The target was a DNA-binding response regulator from Chloroflexota, possibly a single domain of the full protein.

Target sequence: MTPALNVVIVDDEPTLAVVMRMLILQEWPHAEVSLFTSPDDLQTGLLEVPAESVVLMDRRLGGMDSYSAIAELLGSRPDLRVVMLSASLGPEEVASARAAGAVAAYEKPGGINAWHQLFAAVMSSAVDA

Starting nanobody, numbered sequentially along the chain: QVQLQESGGGLVQAGGSLRLSCAASGRTSSILLIAWFRQTPGKEREFVAAILLKPRLTLYADSVKGRLTISRGNAKNTVSLQMNVLKPDDTAVYYCAADSISKRRVTDYWGQGTQVTVSS

Predicted structure:
């Protein structure tokens, strides 16, 4: 019996979200990867999110920072491992993500190989943390 | 509002080739990506290959890289999966799936699958 890899992507840029899902599936072909476009969309489907899923949460959703959404999610589902992704990332954003409960924060890269490296780091970090 | 139909499956001897097709109908302009998955009874489904339609980008599972090629088909709104040097381990039901955007949501649609059987 192989441990299931369950990933949730929350990002309001649908083309990028679809690409992220496919890049994850390229490395982990048996993974279950779900897409949500907003925190409200995720809340609607939350009961279907498997235990201990890795959640890739975009920092900016619908023109708002996601820090409060991260904290609210972990308040109700402390089993989830949240990693924040951001188009730009400085020390203040990292600190805010950590304060909200995220286990890590990463800047979104611009190339396929860099995305593979990011996902490898995410999966290793989420498993070990 | 998207319908997918696979074709091209069948029985082939090891080392042989098959070409699968996935025909999309309905609201095809909303399709972002078409992918192929496969599943053997009693096992989890497995990602095989994907093509992003705009911009064009192809991705493959490591297990099939170099043997399988996903491309746009000759017919309108079709995607093909060329399968070469087939092995018995490639035996599975092959599904095409589409990620489509409608009303600011990404929804996936699935075909009913086509059986590929590779005999030794």
């Amino acid at each position: 019996m192989t441990p299931a890899l369950n990933v949730v992507i929350v990002d309001d840029e649908p083309t990028l979200a679809v690409v992220m899902r496919m890049l994850i599936l390229q490395e982990w072909p048996h993974a279950e990867v779900s897409l949500f476009t907003s925190p409200d969309d995720l809340q609607t489907g939350l009961l279907e999110v498997p235990a201990e899923s890795v959640v890739l949460m975009d920092r900016r959703l619908g023109g708002m920072d996601s820090y409060s959404a991260i904290a609210e999610l972990l308040g109700s589902r402390p089993d989830l491992r949240v990693v924040m992704l951001s188009a730009s990332l400085g020390p203040e954003e990292v600190a805010s993500a950590r304060a909200a409960g995220a286990v890590a924060a990463y800047e979104k890269p611009g190339g396929i190989n860099a995305w593979h490296q990011l996902f490898a780091a995410v999966m290793s970090s989420a498993v070990d943390a | 509002q998207v319908q997918l139909q696979e074709s091209g499956g069948g029985l082939v001897q090891a080392g042989g080739s098959l070409r699968l097709s996935c025909a999309a109908s309905g609201r095809t302009s909303s399709i972002l990506l078409i992918a192929w998955f496969r599943q053997t009874p009693g096992k989890e489904r497995e990602f095989v290959a994907a093509i992003l339609l705009k911009p064009r980008l192809t991705l493959y599972a490591d297990s099939v890289k170099g043997r399988l090629t996903i491309s746009r088909g000759n017919a309108k709104n079709t995607v093909s999966l060329q399968m070469n040097v087939l092995k018995p381990d490639d035996t599975a039901v092959y599904y095409c799936a589409a990620d489509s955007i409608s009303k600011r949501r990404v929804t996936d649609y699935w075909g009913q699958g086509t059986q590929v059987t590779v005999s030794s």

All structures and effects on binding described here were computed, and none was measured.

The first round gave the binder L32Y, in CDR1, and it was predicted to bind far worse than the starting design, which remained the template for further replacements. L32 had rested against P14 on a target helix. The tyrosine variant had no reliable pose, so its contacts could not be read, but the larger ring may not have fitted there.

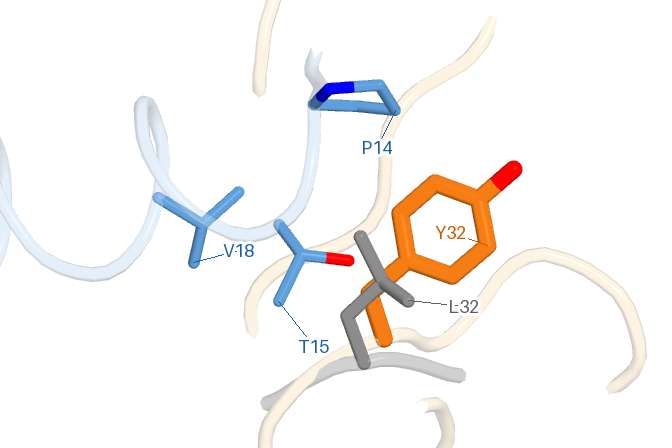
L32Y near target P14, T15 and V18, with the old side chain gray, the new one orange and target residues blue. The close-ups each come from a single predicted structure, whose polar contacts are dashed; the description keeps to bonds found in a majority of the models.

In silico, D99L in CDR3 lowered affinity sharply. D99 had lain against target V18 and formed a salt bridge with R21 on the same helix. Leucine cannot pair with a charge, a plausible cost, although the variant could not be placed with confidence.

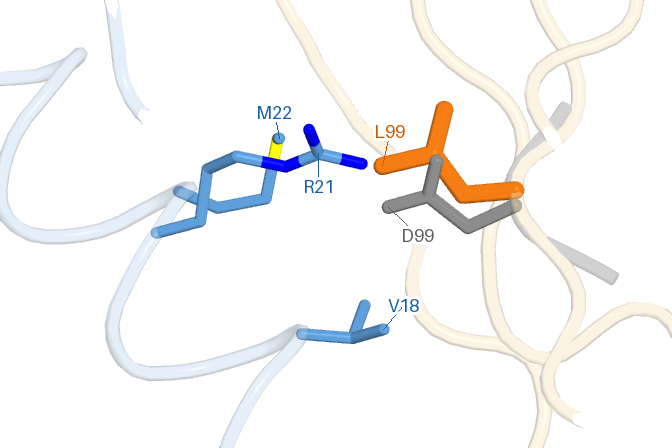
D99L laid onto the template's pose, beside target V18, R21 and M22.

With D108P, also in CDR3, the binder was expected to perform like the template. D108 had only grazed target R21, and proline made no lasting contact. At this stage the position apparently had little to lose, and the aspartate was kept.

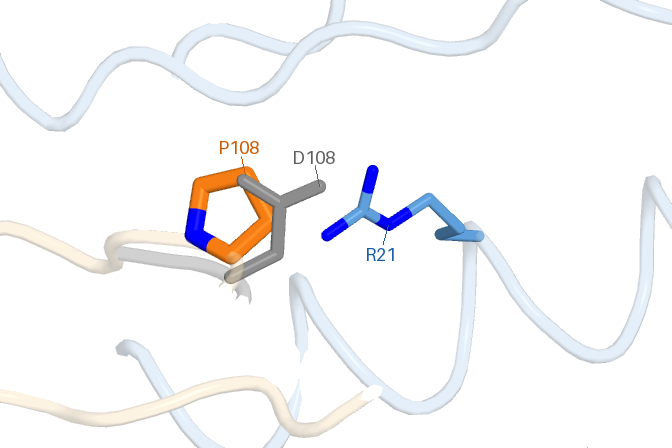
D108P near target R21.

The variant combining L52F in CDR2 with D99Q was modelled to bind about as well as the template and was not adopted. L52 had touched target V19, whereas F52 covered V18, V19 and M22, and binder L32 also reached V18. Q99 stayed against R21 but gave up the salt bridge and the V18 contact. Wider nonpolar packing may have offset the lost charge pair.

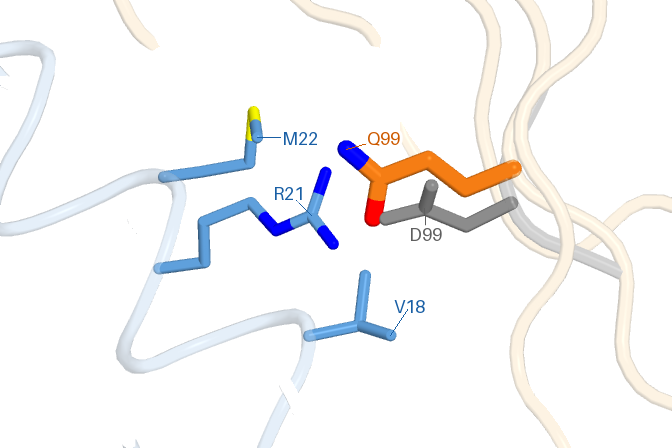
D99Q beside target V18, R21 and M22.

Given L52F alone, the binder was predicted to bind far worse. The leucine's contact with target V19 gave way to an uncertain pose. Phenylalanine was therefore no independent gain in the previous round. Its tolerance seemed to depend on Q99, for reasons the contacts did not reveal.

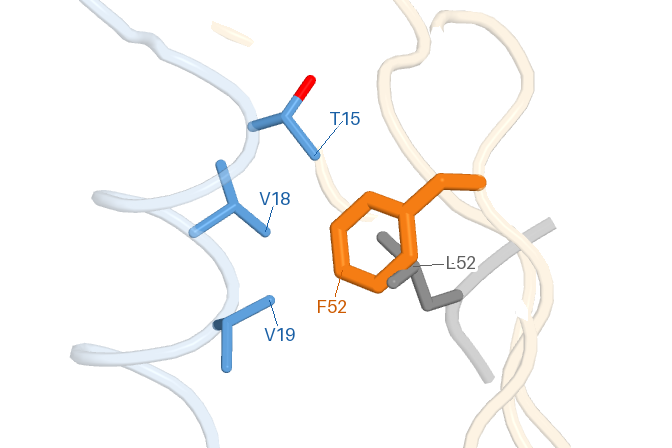
L52F near target T15, V18 and V19.

I101Y, in CDR3, raised the computed affinity and became part of the template. Both side chains lay against target P14, so the gain came with no new partner. Aromatic rings stack well on proline, and tyrosine may simply have covered it better.

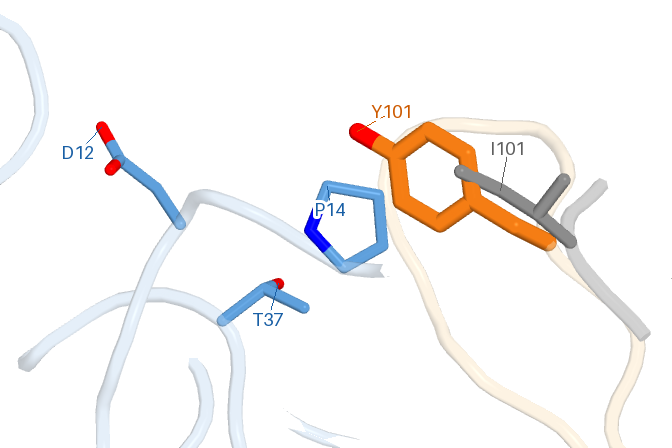
I101Y near target D12, P14 and T37.

Assessed together, D99R and R104D fell far short of the template in predicted binding. D99 had paired with target R21, and R104 in CDR3 had made a backbone hydrogen bond to T37 in a target loop. No dependable pose emerged. An arginine facing R21 would be expected to repel it, though the two charge reversals were not separated.

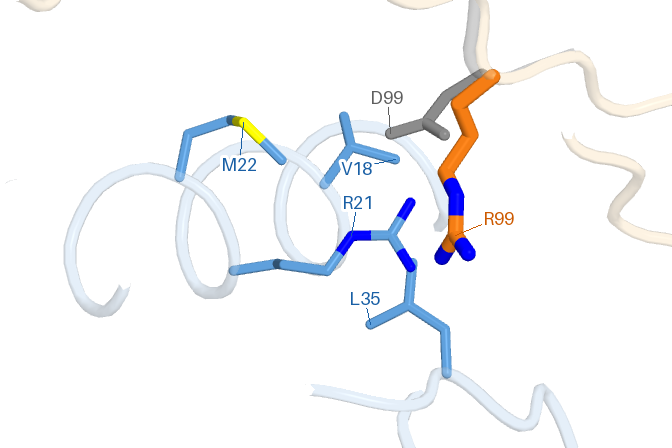
D99R laid onto the template's pose, near target V18, R21, M22 and L35.

Against the template, the variant with Y101R and R104L was computed to bind much more weakly. R101 only brushed target P14, and L104 lost the hydrogen bond to T37, making just glancing contact with F36, T37 and D41. Binder R105 gained a contact with target F36 and a salt bridge to E48, which evidently did not compensate.

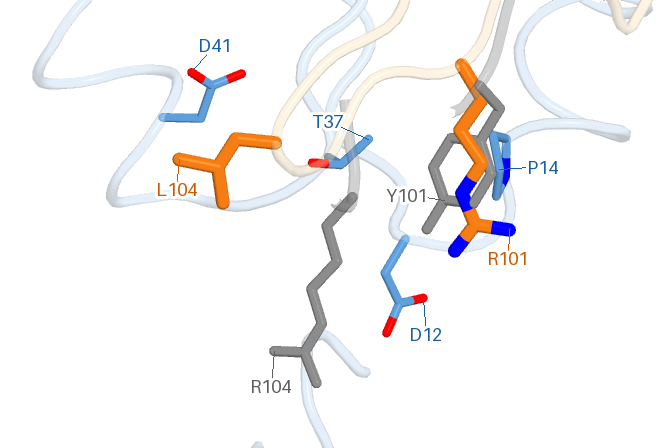
R104L and Y101R near target D12, P14, T37 and D41.

When the binder received V106I in CDR3, it was predicted to bind better, and this replacement was carried forward. In the template, V106 touched only L35 on a target strand. Isoleucine kept that contact and reached P14, V18 and T37 as well. Its extra carbon probably filled a largely nonpolar space between helix and strand.

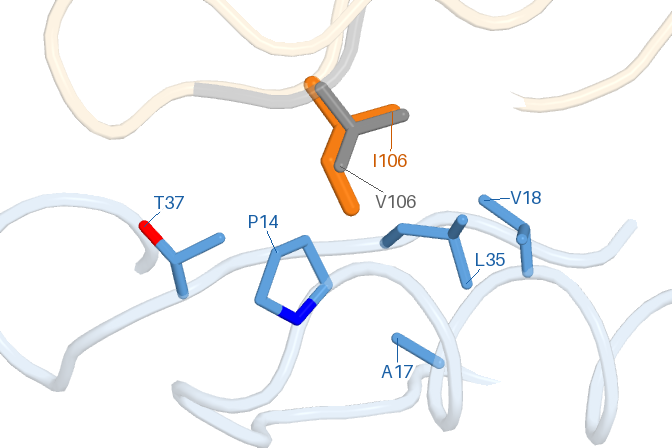
V106I among target P14, A17, V18, L35 and T37.

In silico, R104E with D108E raised affinity, and both entered the template. Position 104 kept its backbone hydrogen bond to target T37. D108 had by now formed a salt bridge with target R21, which E108 preserved. The unchanged contacts did not explain the gain, and neither replacement could be credited alone.

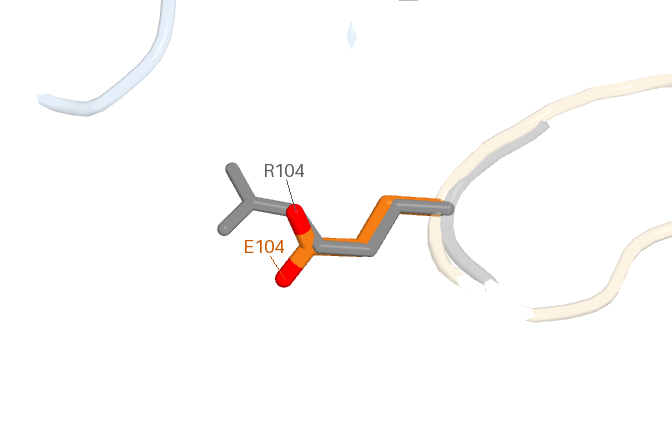
R104E, with no target residue close enough to be drawn.

With D99F, the binder underperformed the template by a wide predicted margin. Phenylalanine lay against target R21 and M22 but lost the salt bridge and the V18 contact. A bridge between binder framework R45 and target E32 also disappeared. As with leucine, a nonpolar side chain seemed a poor exchange for the acid.

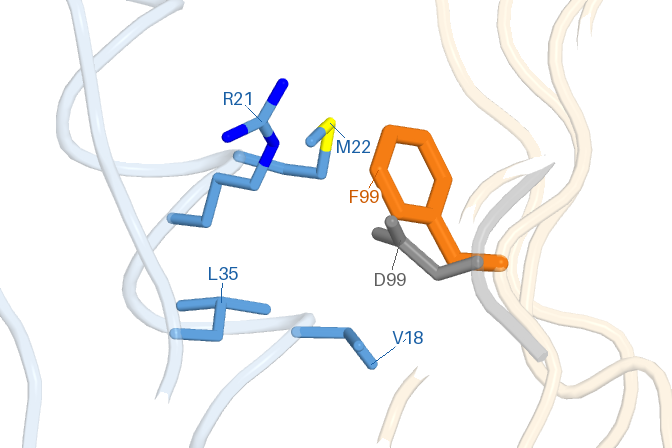
D99F near target V18, R21, M22 and L35.

The variant pairing Y101R with R105Y was modelled to bind far more weakly than the template. R101 still met target P14. R105 had formed a salt bridge with D41 and a hydrogen bond with T44, both on a target helix, whereas Y105 merely leaned on D41. Binder R45 lost target E32, and binder L52 lost T15. Losing either the ring at 101 or the charge at 105 could have been responsible.

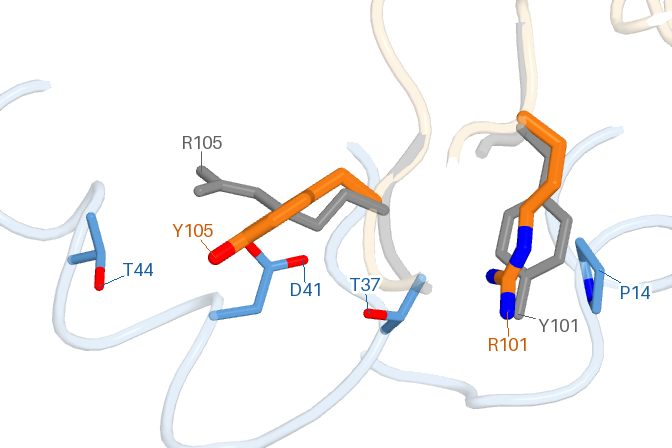
R105Y and Y101R near target P14, T37, D41 and T44.

Given L32M and Y101R, the binder was expected to bind worse. M32 retained the leucine's contacts with target P14 and V18 and added T15, while R101 stayed on P14. Binder L52 shifted from target T15 and V19 to M22. The decline was milder than in the earlier Y101R pairs, suggesting that flexible methionine was tolerable, although it was never tested alone.

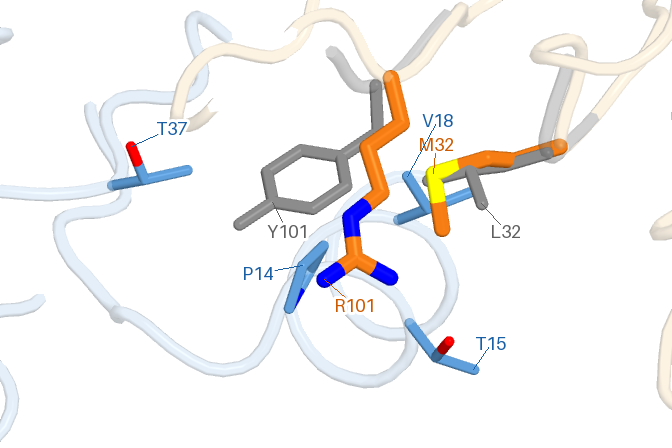
L32M and Y101R near target P14, T15, V18 and T37.

L52K with I106R greatly lowered the computed affinity. L52 had sat against target T15 and V19, and I106 against P14, L35 and T37. The variant found no convincing pose. Both replacements brought long, positive side chains to mostly nonpolar surfaces, where shedding water would probably be costly.

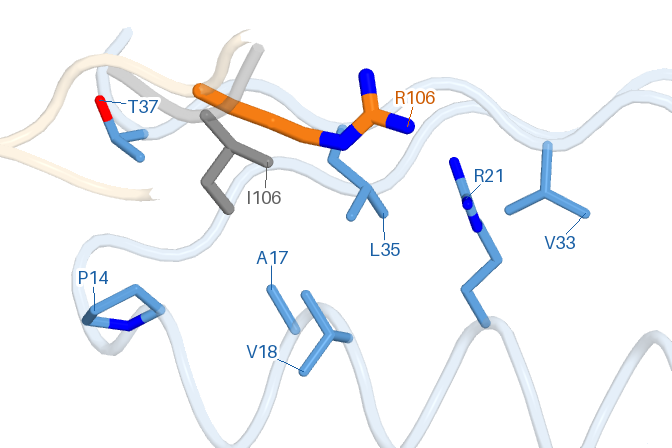
I106R laid onto the template's pose, among target P14, A17, V18, R21, V33, L35 and T37.

Assessed as a pair, L32D and the CDR2 replacement L57Y left predicted binding far below the template's. D32 held no stable contact where leucine had covered target P14 and V18. L57 had touched V19, whereas Y57 only skimmed target I112. Binder R45 lost its backbone hydrogen bond to target H30, and binder L52 lost T15. A short acid would suit the nonpolar patch poorly, but the tyrosine may also have contributed.

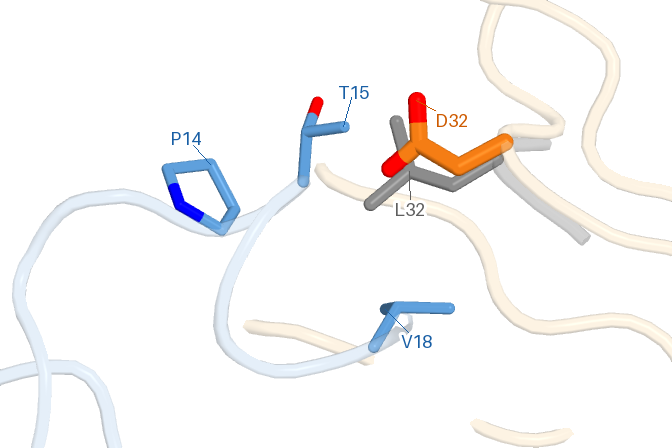
L32D near target P14, T15 and V18.

The variant with K54R in CDR2 and I106H was computed to bind about the same as the template, which was retained. Either basic residue at 54 hardly touched target T15. H106 kept P14 and L35 but not T37, and binder L52 lost target T15 and V19. Position 106 thus seemed able to accept a compact, probably neutral ring.

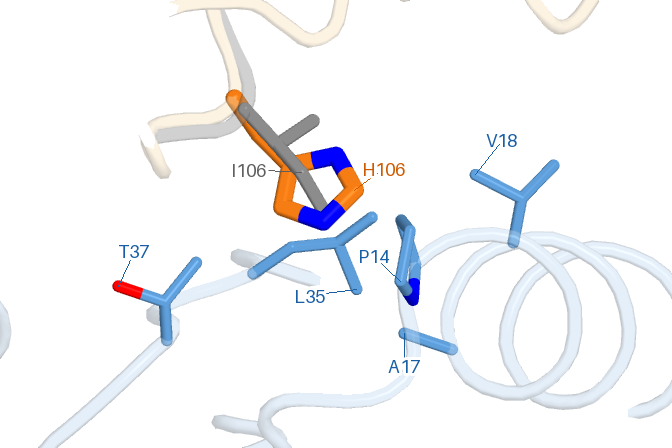
I106H among target P14, A17, V18, L35 and T37.

With Y101R and E104G, the binder was predicted to bind far worse. R101 remained against target P14, and G104 kept the backbone hydrogen bond to T37, but binder framework Y60 lost its backbone hydrogen bond to target Q26. Glycine may have loosened the loop. However, every variant containing Y101R had declined, which cast suspicion on that replacement without isolating it.

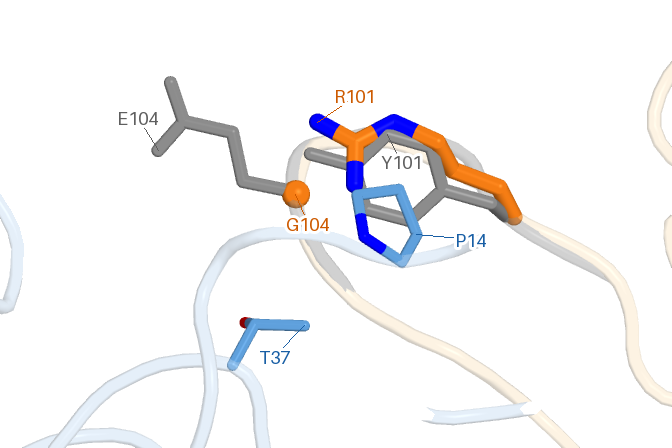
E104G and Y101R near target P14 and T37.

In silico, L33A in CDR1 together with L52I raised affinity, and both were kept. L33 had pressed against target V18 and M22, which alanine scarcely reached. I52 met V19 and M22, where leucine had met T15 and V19, and binder A35 gained contact with M22. The smaller residue at 33 may have let its neighbors settle around the methionine, though the credit belonged to the pair.

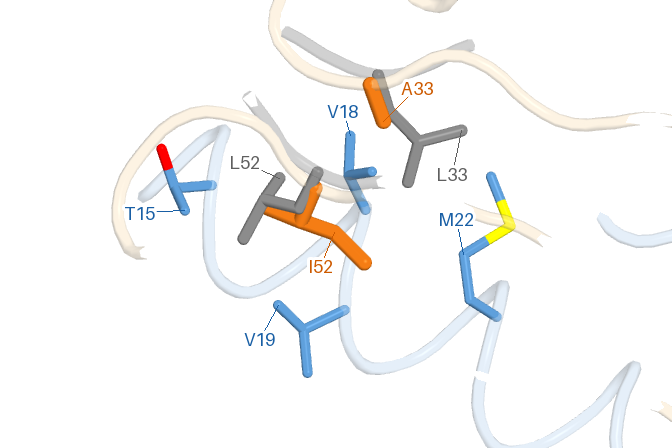
L52I and L33A near target T15, V18, V19 and M22.

This last template was the best design overall, carrying L33A, L52I, I101Y, R104E, V106I and D108E. It had a confidently modelled interface and was predicted to bind far better than the starting nanobody.

Final sequence: QVQLQESGGGLVQAGGSLRLSCAASGRTSSILAIAWFRQTPGKEREFVAAIILKPRLTLYADSVKGRLTISRGNAKNTVSLQMNVLKPDDTAVYYCAADSYSKERITEYWGQGTQVTVSS

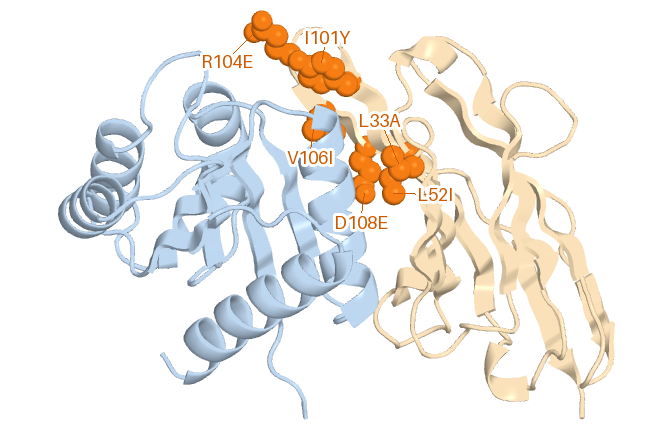
The whole final complex, with the target pale blue, the binder pale orange and side chains that differ from the start as orange spheres.

The predictions favored close nonpolar coverage of the target helix running from P14 to E27. Near its start, they preferred binder L32 on P14 and V18, Y101 on P14, and I106 between P14, L35 and T37, although histidine at 106 was tolerated alongside K54R. Around target V19 and M22, they favored I52 combined with a small A33, with binder A35, A50 and L59 also meeting M22. Farther along, the unaltered framework residues F37 and F47 covered target L25, while binder R45, F47 and Y60 made backbone hydrogen bonds to H30, P29 and Q26.

Beside this surface, the predictions favored complementary charges: binder D99 and E108 against target R21, R105 against D41, and R45 against E32. Binder E104 held target T37 through a backbone bond, so the role of its side chain remained unclear.

They disfavored tyrosine at binder position 32, phenylalanine at 52 on its own, and leucine or phenylalanine at 99, where glutamine was tolerated in combination with L52F. On the less direct evidence of paired replacements, they also argued against arginine at 99 or 101, charged side chains at 32, 52 or 106, and giving up R105.